The binder covered a largely helical surface of an anti-sigma factor antagonist from Lachnospiraceae, where methionines and other nonpolar side chains lay among serines, arginines and a glutamate. All structures and effects on binding described here were computed rather than measured.

Target sequence: MDNRVWVKDAVMTIRLPEEVDHFVADRLREEAGEILVERNVREVVFDFRKTVFMDSSGIGLVMGRFREMELIGGKVRAVHVGERMRRILVMSGVTRVIEVEEEKTWK

Starting design, an 81-residue minibinder: MEEKAKKKLLEFIEKIEKAKSASEAFDEGIKYQEWFKNNGYDKLFEKLNKAFFNFGYNMGKGQEAVKEFARGLKEVLEEEN

Modelled complex:
Amino acid sequence: MDNRVWVKDAVMTIRLPEEVDHFVADRLREEAGEILVERNVREVVFDFRKTVFMDSSGIGLVMGRFREMELIGGKVRAVHVGERMRRILVMSGVTRVIEVEEEKTWK
Amino acid sequence: MEEKAKKKLLEFIEKIEKAKSASEAFDEGIKYQEWFKNNGYDKLFEKLNKAFFNFGYNMGKGQEAVKEFARGLKEVLEEEN
């Protein structure tokens, strides 16, 4: 619903919705794929600001973008990651290869 | 390897070997890795985490990725004796 994919200054941002299931993951994968054909991208940022749930297909989306960036020496980051989502990323090993910036609500 | 951790790793391997889909294997991976981390097996967690990451990287291969996951877990078991 609020998920969007765009590129600015060689950085692709993927704004994830509240729940990332296989339907959402497939749509975002297709949108990102279309942009990658047309644009130079050196970094992919997954914005988890709204995200509270992600299944294996959502992880597959993240890993797919990592594979593409790895091939060209690019970078993948996850930003605004809440506690629940951080645990999933840690447990699945995703944090071994991507930088995770946790959500901070006050400071 | 401590007996409790070895028993748990054997259970993990069995669950992955019996998984009917990559999604099921992924869900089992989350459960077992959480157990190892919560029980203070940090070094083992990190070694198993590499195998799990490789599985996630290759999940598109379906059952082949699941078999590779199980193989990777067995390799960690062998290394830790």

Binder helix 2 lay against target S56, I59, R87, M91 and S92. Helix 3 shared part of that surface and extended to target M63, F66, R67, E70 and the stretch around R96.

## Step 1: F53->I

The F53->I mutant was predicted to bind less avidly than the starting design. On helix 3, F53 had rested against target M63, G93, R96 and V97. The variant could not be placed reliably, but the shorter, branched isoleucine probably could not span that patch.

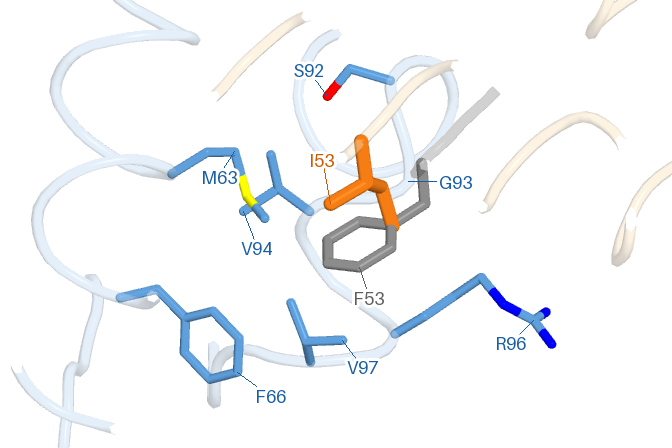
F53->I, with the old side chain in gray, the new one in orange and target residues, including M63, G93, R96 and V97, in blue. In every panel, a dashed line is a polar contact in that particular model; a bond that most other predictions lack is treated as absent in the text.

## Step 2: N49->E

The computed effect of N49->E on binding was a reduction. N49, on helix 3, had hydrogen-bonded to the backbone of target V90 and M91. The new contacts were uncertain, though glutamate is longer and lacks the amide that can donate to backbone carbonyls.

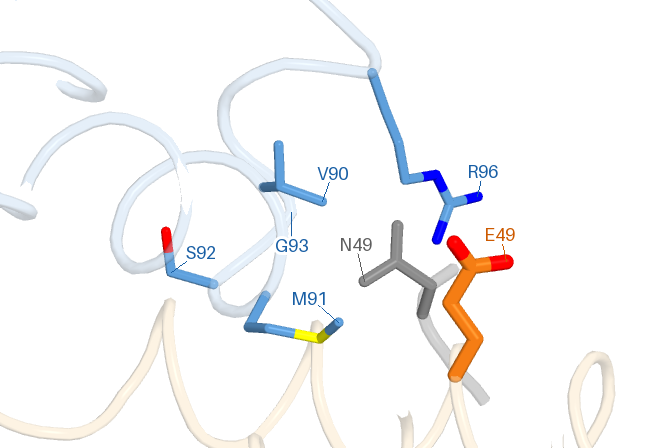
N49->E beside target V90, M91 and R96.

## Step 3: E46->I

Predicted binding after E46->I was worse than that of the starting design. E46, on helix 3, had formed a salt bridge with target R96. No dependable arrangement emerged, but losing the charge pair was a likely cost.

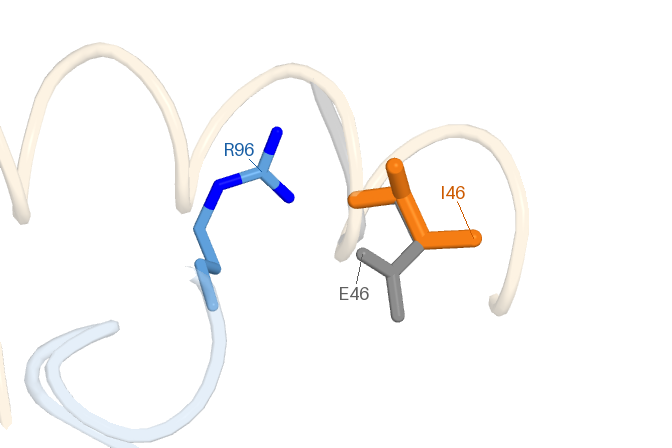
E46->I near target R96, with the variant laid onto the earlier pose.

## Step 4: F45->I

The F45->I mutant was expected to bind less tightly than the starting design. The F45 ring on helix 3 had leaned on target M91. Isoleucine, whose placement was unresolved, may have offered the methionine too little surface.

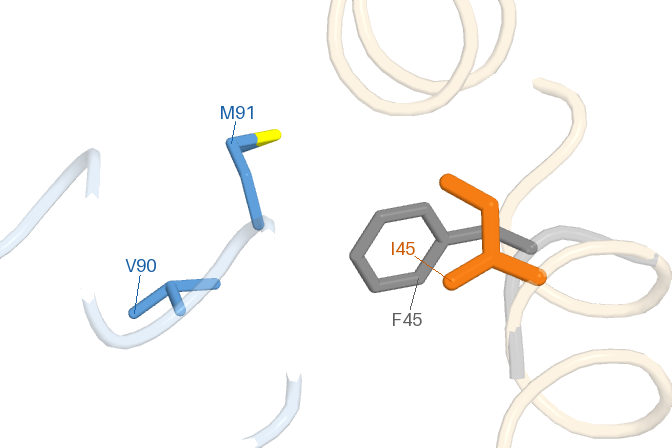
F45->I near target V90 and M91, superimposed on the earlier pose.

## Step 5: Y57->F

The modelled effect of Y57->F was weaker binding. Y57, on helix 3, had contacted target M63, F66 and R67, with a backbone hydrogen bond to R67 and another hydrogen bond to E70. The variant's geometry was uncertain, but removing only the hydroxyl suggested that the E70 bond mattered.

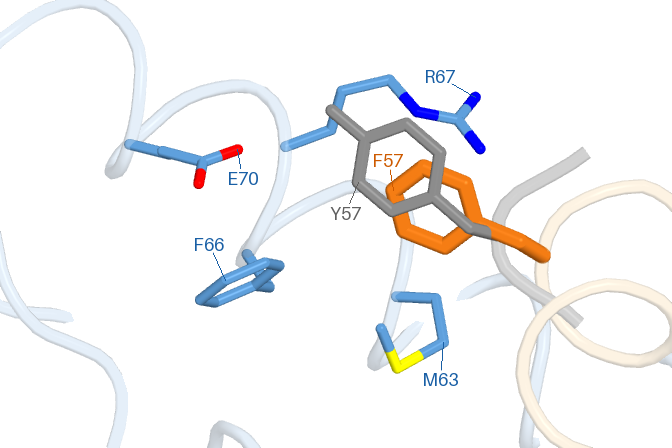
Y57->F among target M63, F66, R67 and E70.

## Step 6: N49->Y and K50->E

Computed binding after N49->Y and K50->E was poorer than that of the starting design. On helix 3, K50 had lain against the like-charged target R96, so glutamate might have suited it, but tyrosine displaced the amide that bonded to the target backbone. The complex was poorly defined, and neither change was tested alone.

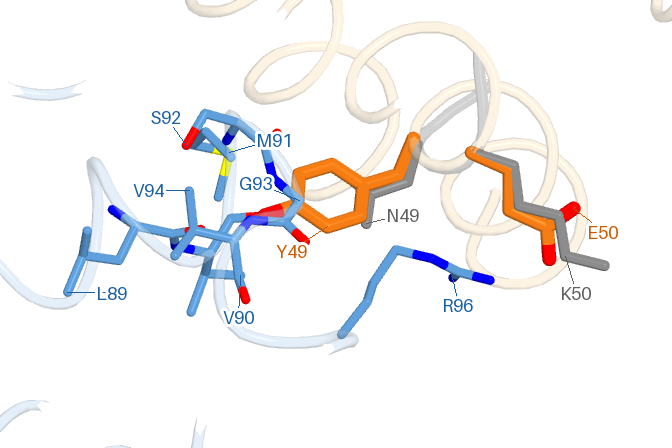
N49->Y and K50->E near target V90, M91 and R96, overlaid on the earlier pose.

## Step 7: G60->Y

The G60->Y mutant was predicted to bind more avidly than the starting design. Glycine at this helix 3 position had made no consistent contact, whereas tyrosine lay against target R67. Aromatic rings pair well with arginine's flat guanidinium group and long stem, a plausible source of the gain. The change was carried forward.

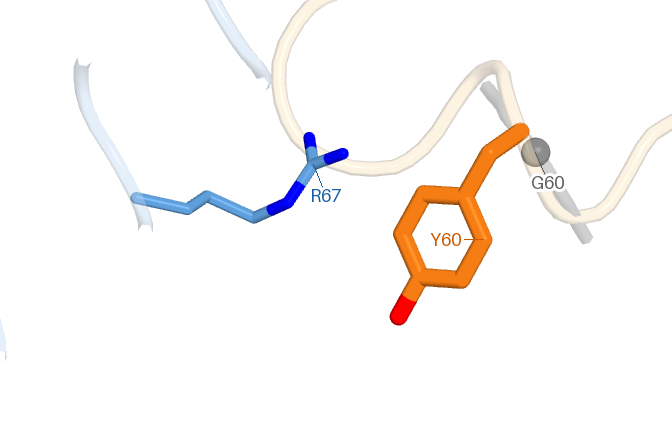
G60->Y beside target R67.

## Step 8: Q33->I

The predicted effect of Q33->I on binding, judged against the best design so far, was a large reduction. Q33, on helix 2, had only grazed target M91, and the variant had no reliable placement. The contacts did not explain so large a loss.

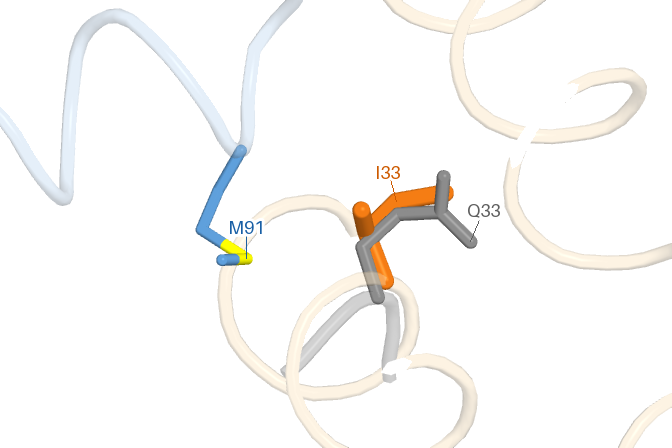
Q33->I near target M91, superimposed on the earlier pose.

## Step 9: N49->D and F52->Q

Modelled binding after N49->D and F52->Q was far worse than that of the best design so far. F52, on helix 3, had covered target M91 and S92, beside the backbone held by binder N49. The new contacts were unresolved, and losing the ring, the hydrogen-bond donor or both could have been responsible.

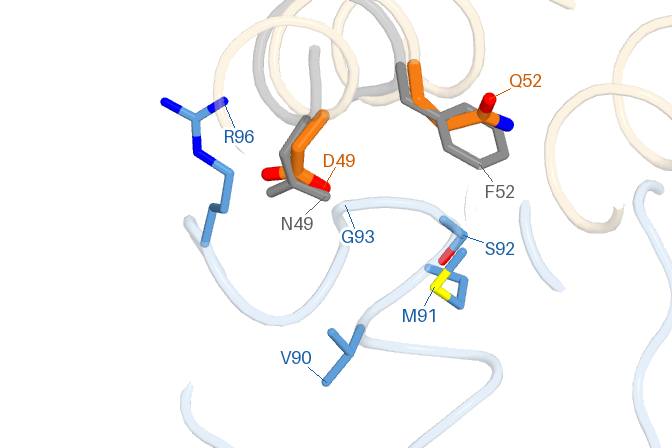
N49->D and F52->Q beside target V90, M91 and S92.

## Step 10: Y57->L

The Y57->L mutant was expected to bind less avidly than the best design so far. Its position on the target was uncertain. Like phenylalanine, leucine could not hydrogen-bond to target E70, and it also lacked the ring that had met target M63, F66 and R67.

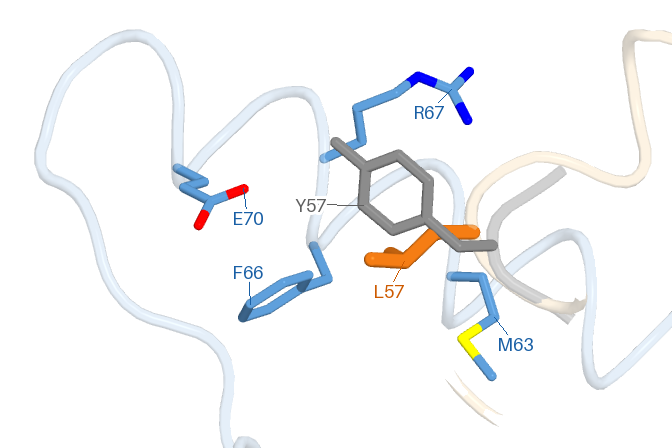
Y57->L among target M63, F66, R67 and E70.

## Step 11: E46->K

The computed effect of E46->K was a reduction in binding. It replaced the salt-bridge partner of target R96 with a like charge. Although the variant could not be positioned with confidence, both substitutions here pointed to a preference for an acid.

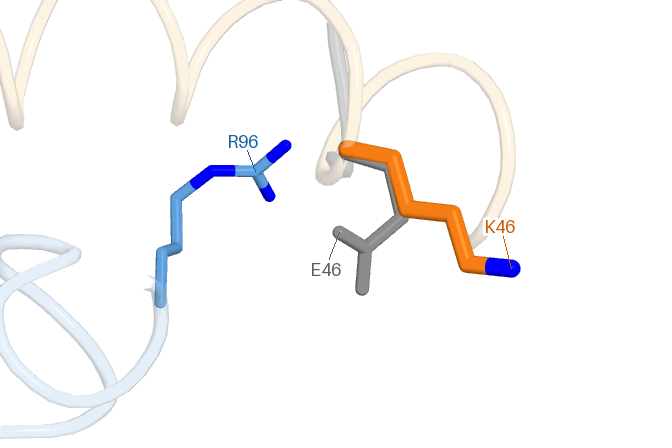
E46->K near target R96, overlaid on the earlier pose.

## Step 12: K37->Y and F69->L

Predicted binding after K37->Y and F69->L was far better than that of the best design so far, and both changes were kept. On helix 2, Y37 contacted target M91, as lysine had, while position 69 on helix 4 made no lasting target contact before or after. Binder Q33 settled against M91, and binder Y57 lost contact with target M63. A ring may have suited the methionine better than lysine did, or L69 may have adjusted the binder's own packing. Their contributions could not be separated.

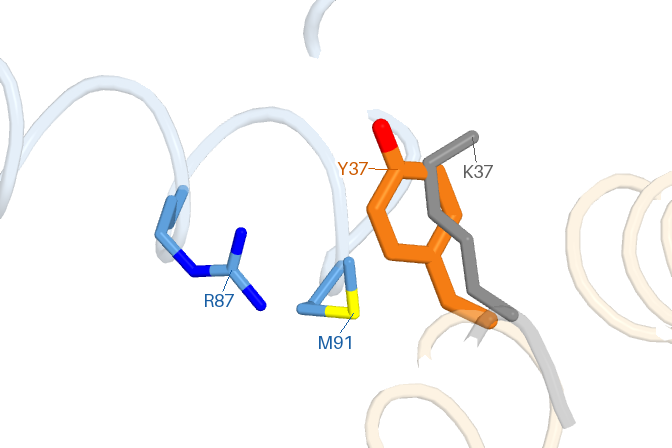
K37->Y beside target R87 and M91.

## Step 13: F53->Y

The F53->Y mutant was predicted to bind far less avidly than the best design so far. Tyrosine retained contact with target R96 but lost M63, G93 and V97. Contacts along helix 2 also shifted: binder D27 and Q33 gained hydrogen bonds to the backbone of target S56 and M91, respectively, and binder I30 exchanged target S92 for I88. Binder E34 lost its salt bridge to target R87, and binder Y37 left target M91. The added hydroxyl was probably hard to accommodate in the mostly nonpolar patch.

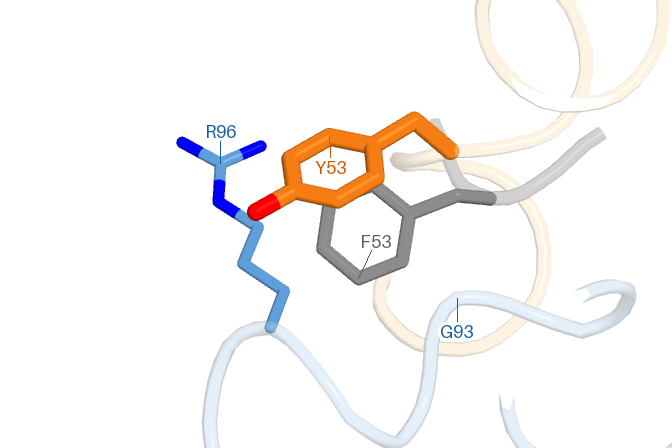
F53->Y near target G93 and R96, with the old binder laid onto the new pose.

## Step 14: G56->V

The modelled effect of G56->V on binding was an improvement, and the change was retained. Glycine on helix 3 had scarcely reached target M63, whereas valine sat against target S92. Binder F53 gained contact with target V94, and binder Y57 regained target M63. The small nonpolar side chain seemed to fill a gap and help seat its neighbours.

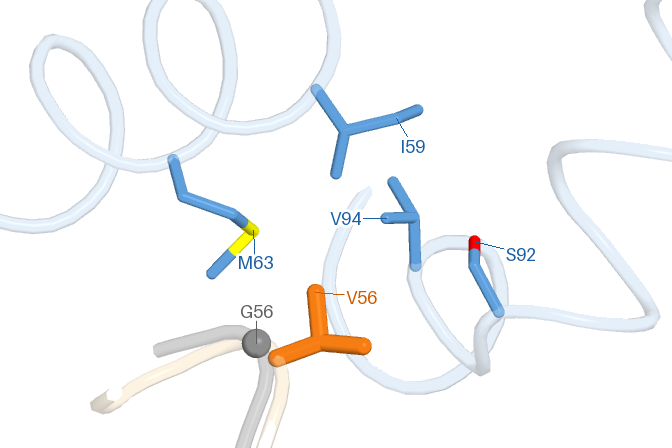
G56->V among target I59, M63, S92 and V94.

## Step 15: I30->F

Computed binding after I30->F was on par with that of the best design so far, and the change was not adopted. On helix 2, isoleucine had contacted target M91 and S92, while phenylalanine met I88 and M91, apparently an even trade.

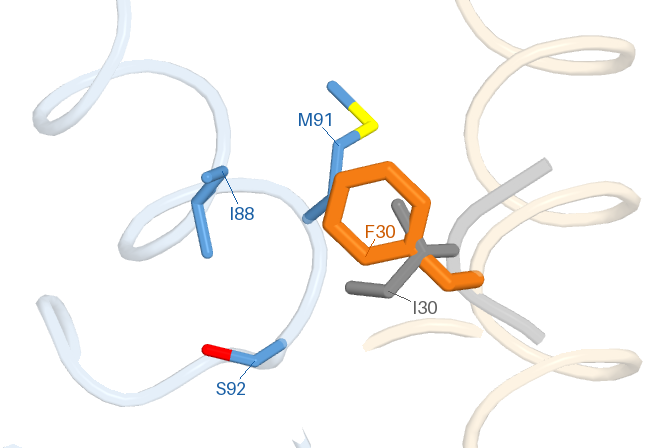
I30->F beside target I88, M91 and S92.

## Step 16: M59->W

The M59->W mutant was expected to bind far more weakly than the best design so far. M59, on helix 3, had touched target S56 and I59, but tryptophan kept only S56. Binder K50 lost contact with target R96, although new backbone hydrogen bonds linked binder Q33 to target M91 and binder E46 to R96. The rigid indole probably fitted less well than flexible methionine.

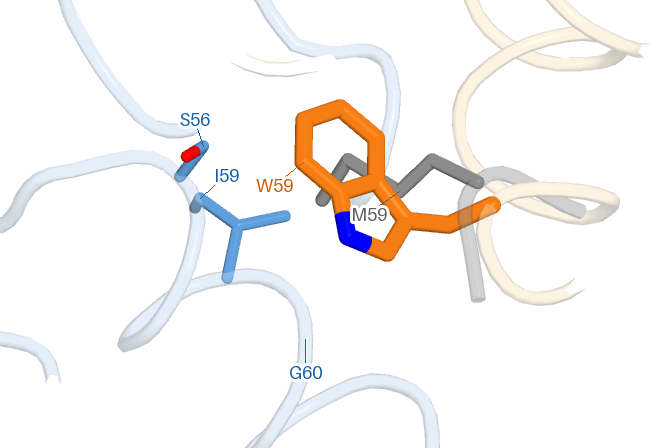
M59->W beside target S56, I59 and G60.

## The final design and the target's preferences

The best design overall came from step 14. It carried K37->Y, G56->V, G60->Y and F69->L, had a confidently modelled interface and was predicted to bind far better than the starting design.

Final sequence: MEEKAKKKLLEFIEKIEKAKSASEAFDEGIKYQEWFYNNGYDKLFEKLNKAFFNFVYNMYKGQEAVKELARGLKEVLEEEN

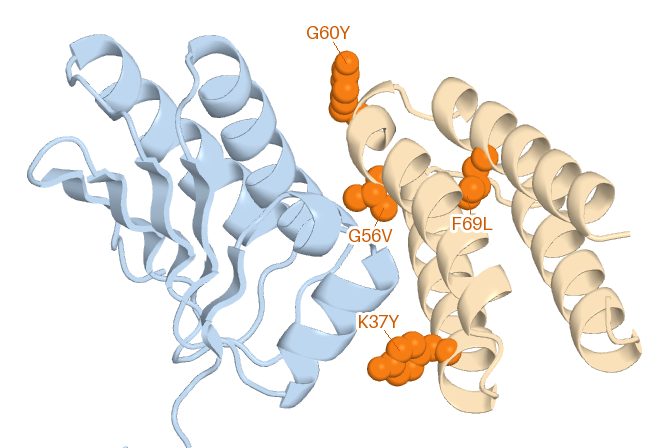
The final complex, with the target in pale blue, the binder in pale orange and side chains differing from the start as orange spheres.

The predictions favored surrounding target M91 with binder I30, Q33, Y37, F45 and F52, with phenylalanine tolerated at position 30 and Y37 assessed only alongside L69. Along binder helix 3, they favored phenylalanine at 53 for the patch between target M63 and V97, valine at 56 against target S92, methionine at 59 against target I59, and tyrosine at 60 against target R67. The preferred polar partners were glutamate at 46 for target R96, asparagine at 49 for the backbone of target V90 and M91, and tyrosine at 57 for target E70.

In the binder, the predictions disfavored shrinking the rings at 45 and 53, adding a hydroxyl at 53 or removing it at 57, and giving up the acid at 46 or the amide at 49. They also weighed heavily against isoleucine at 33 and tryptophan at 59.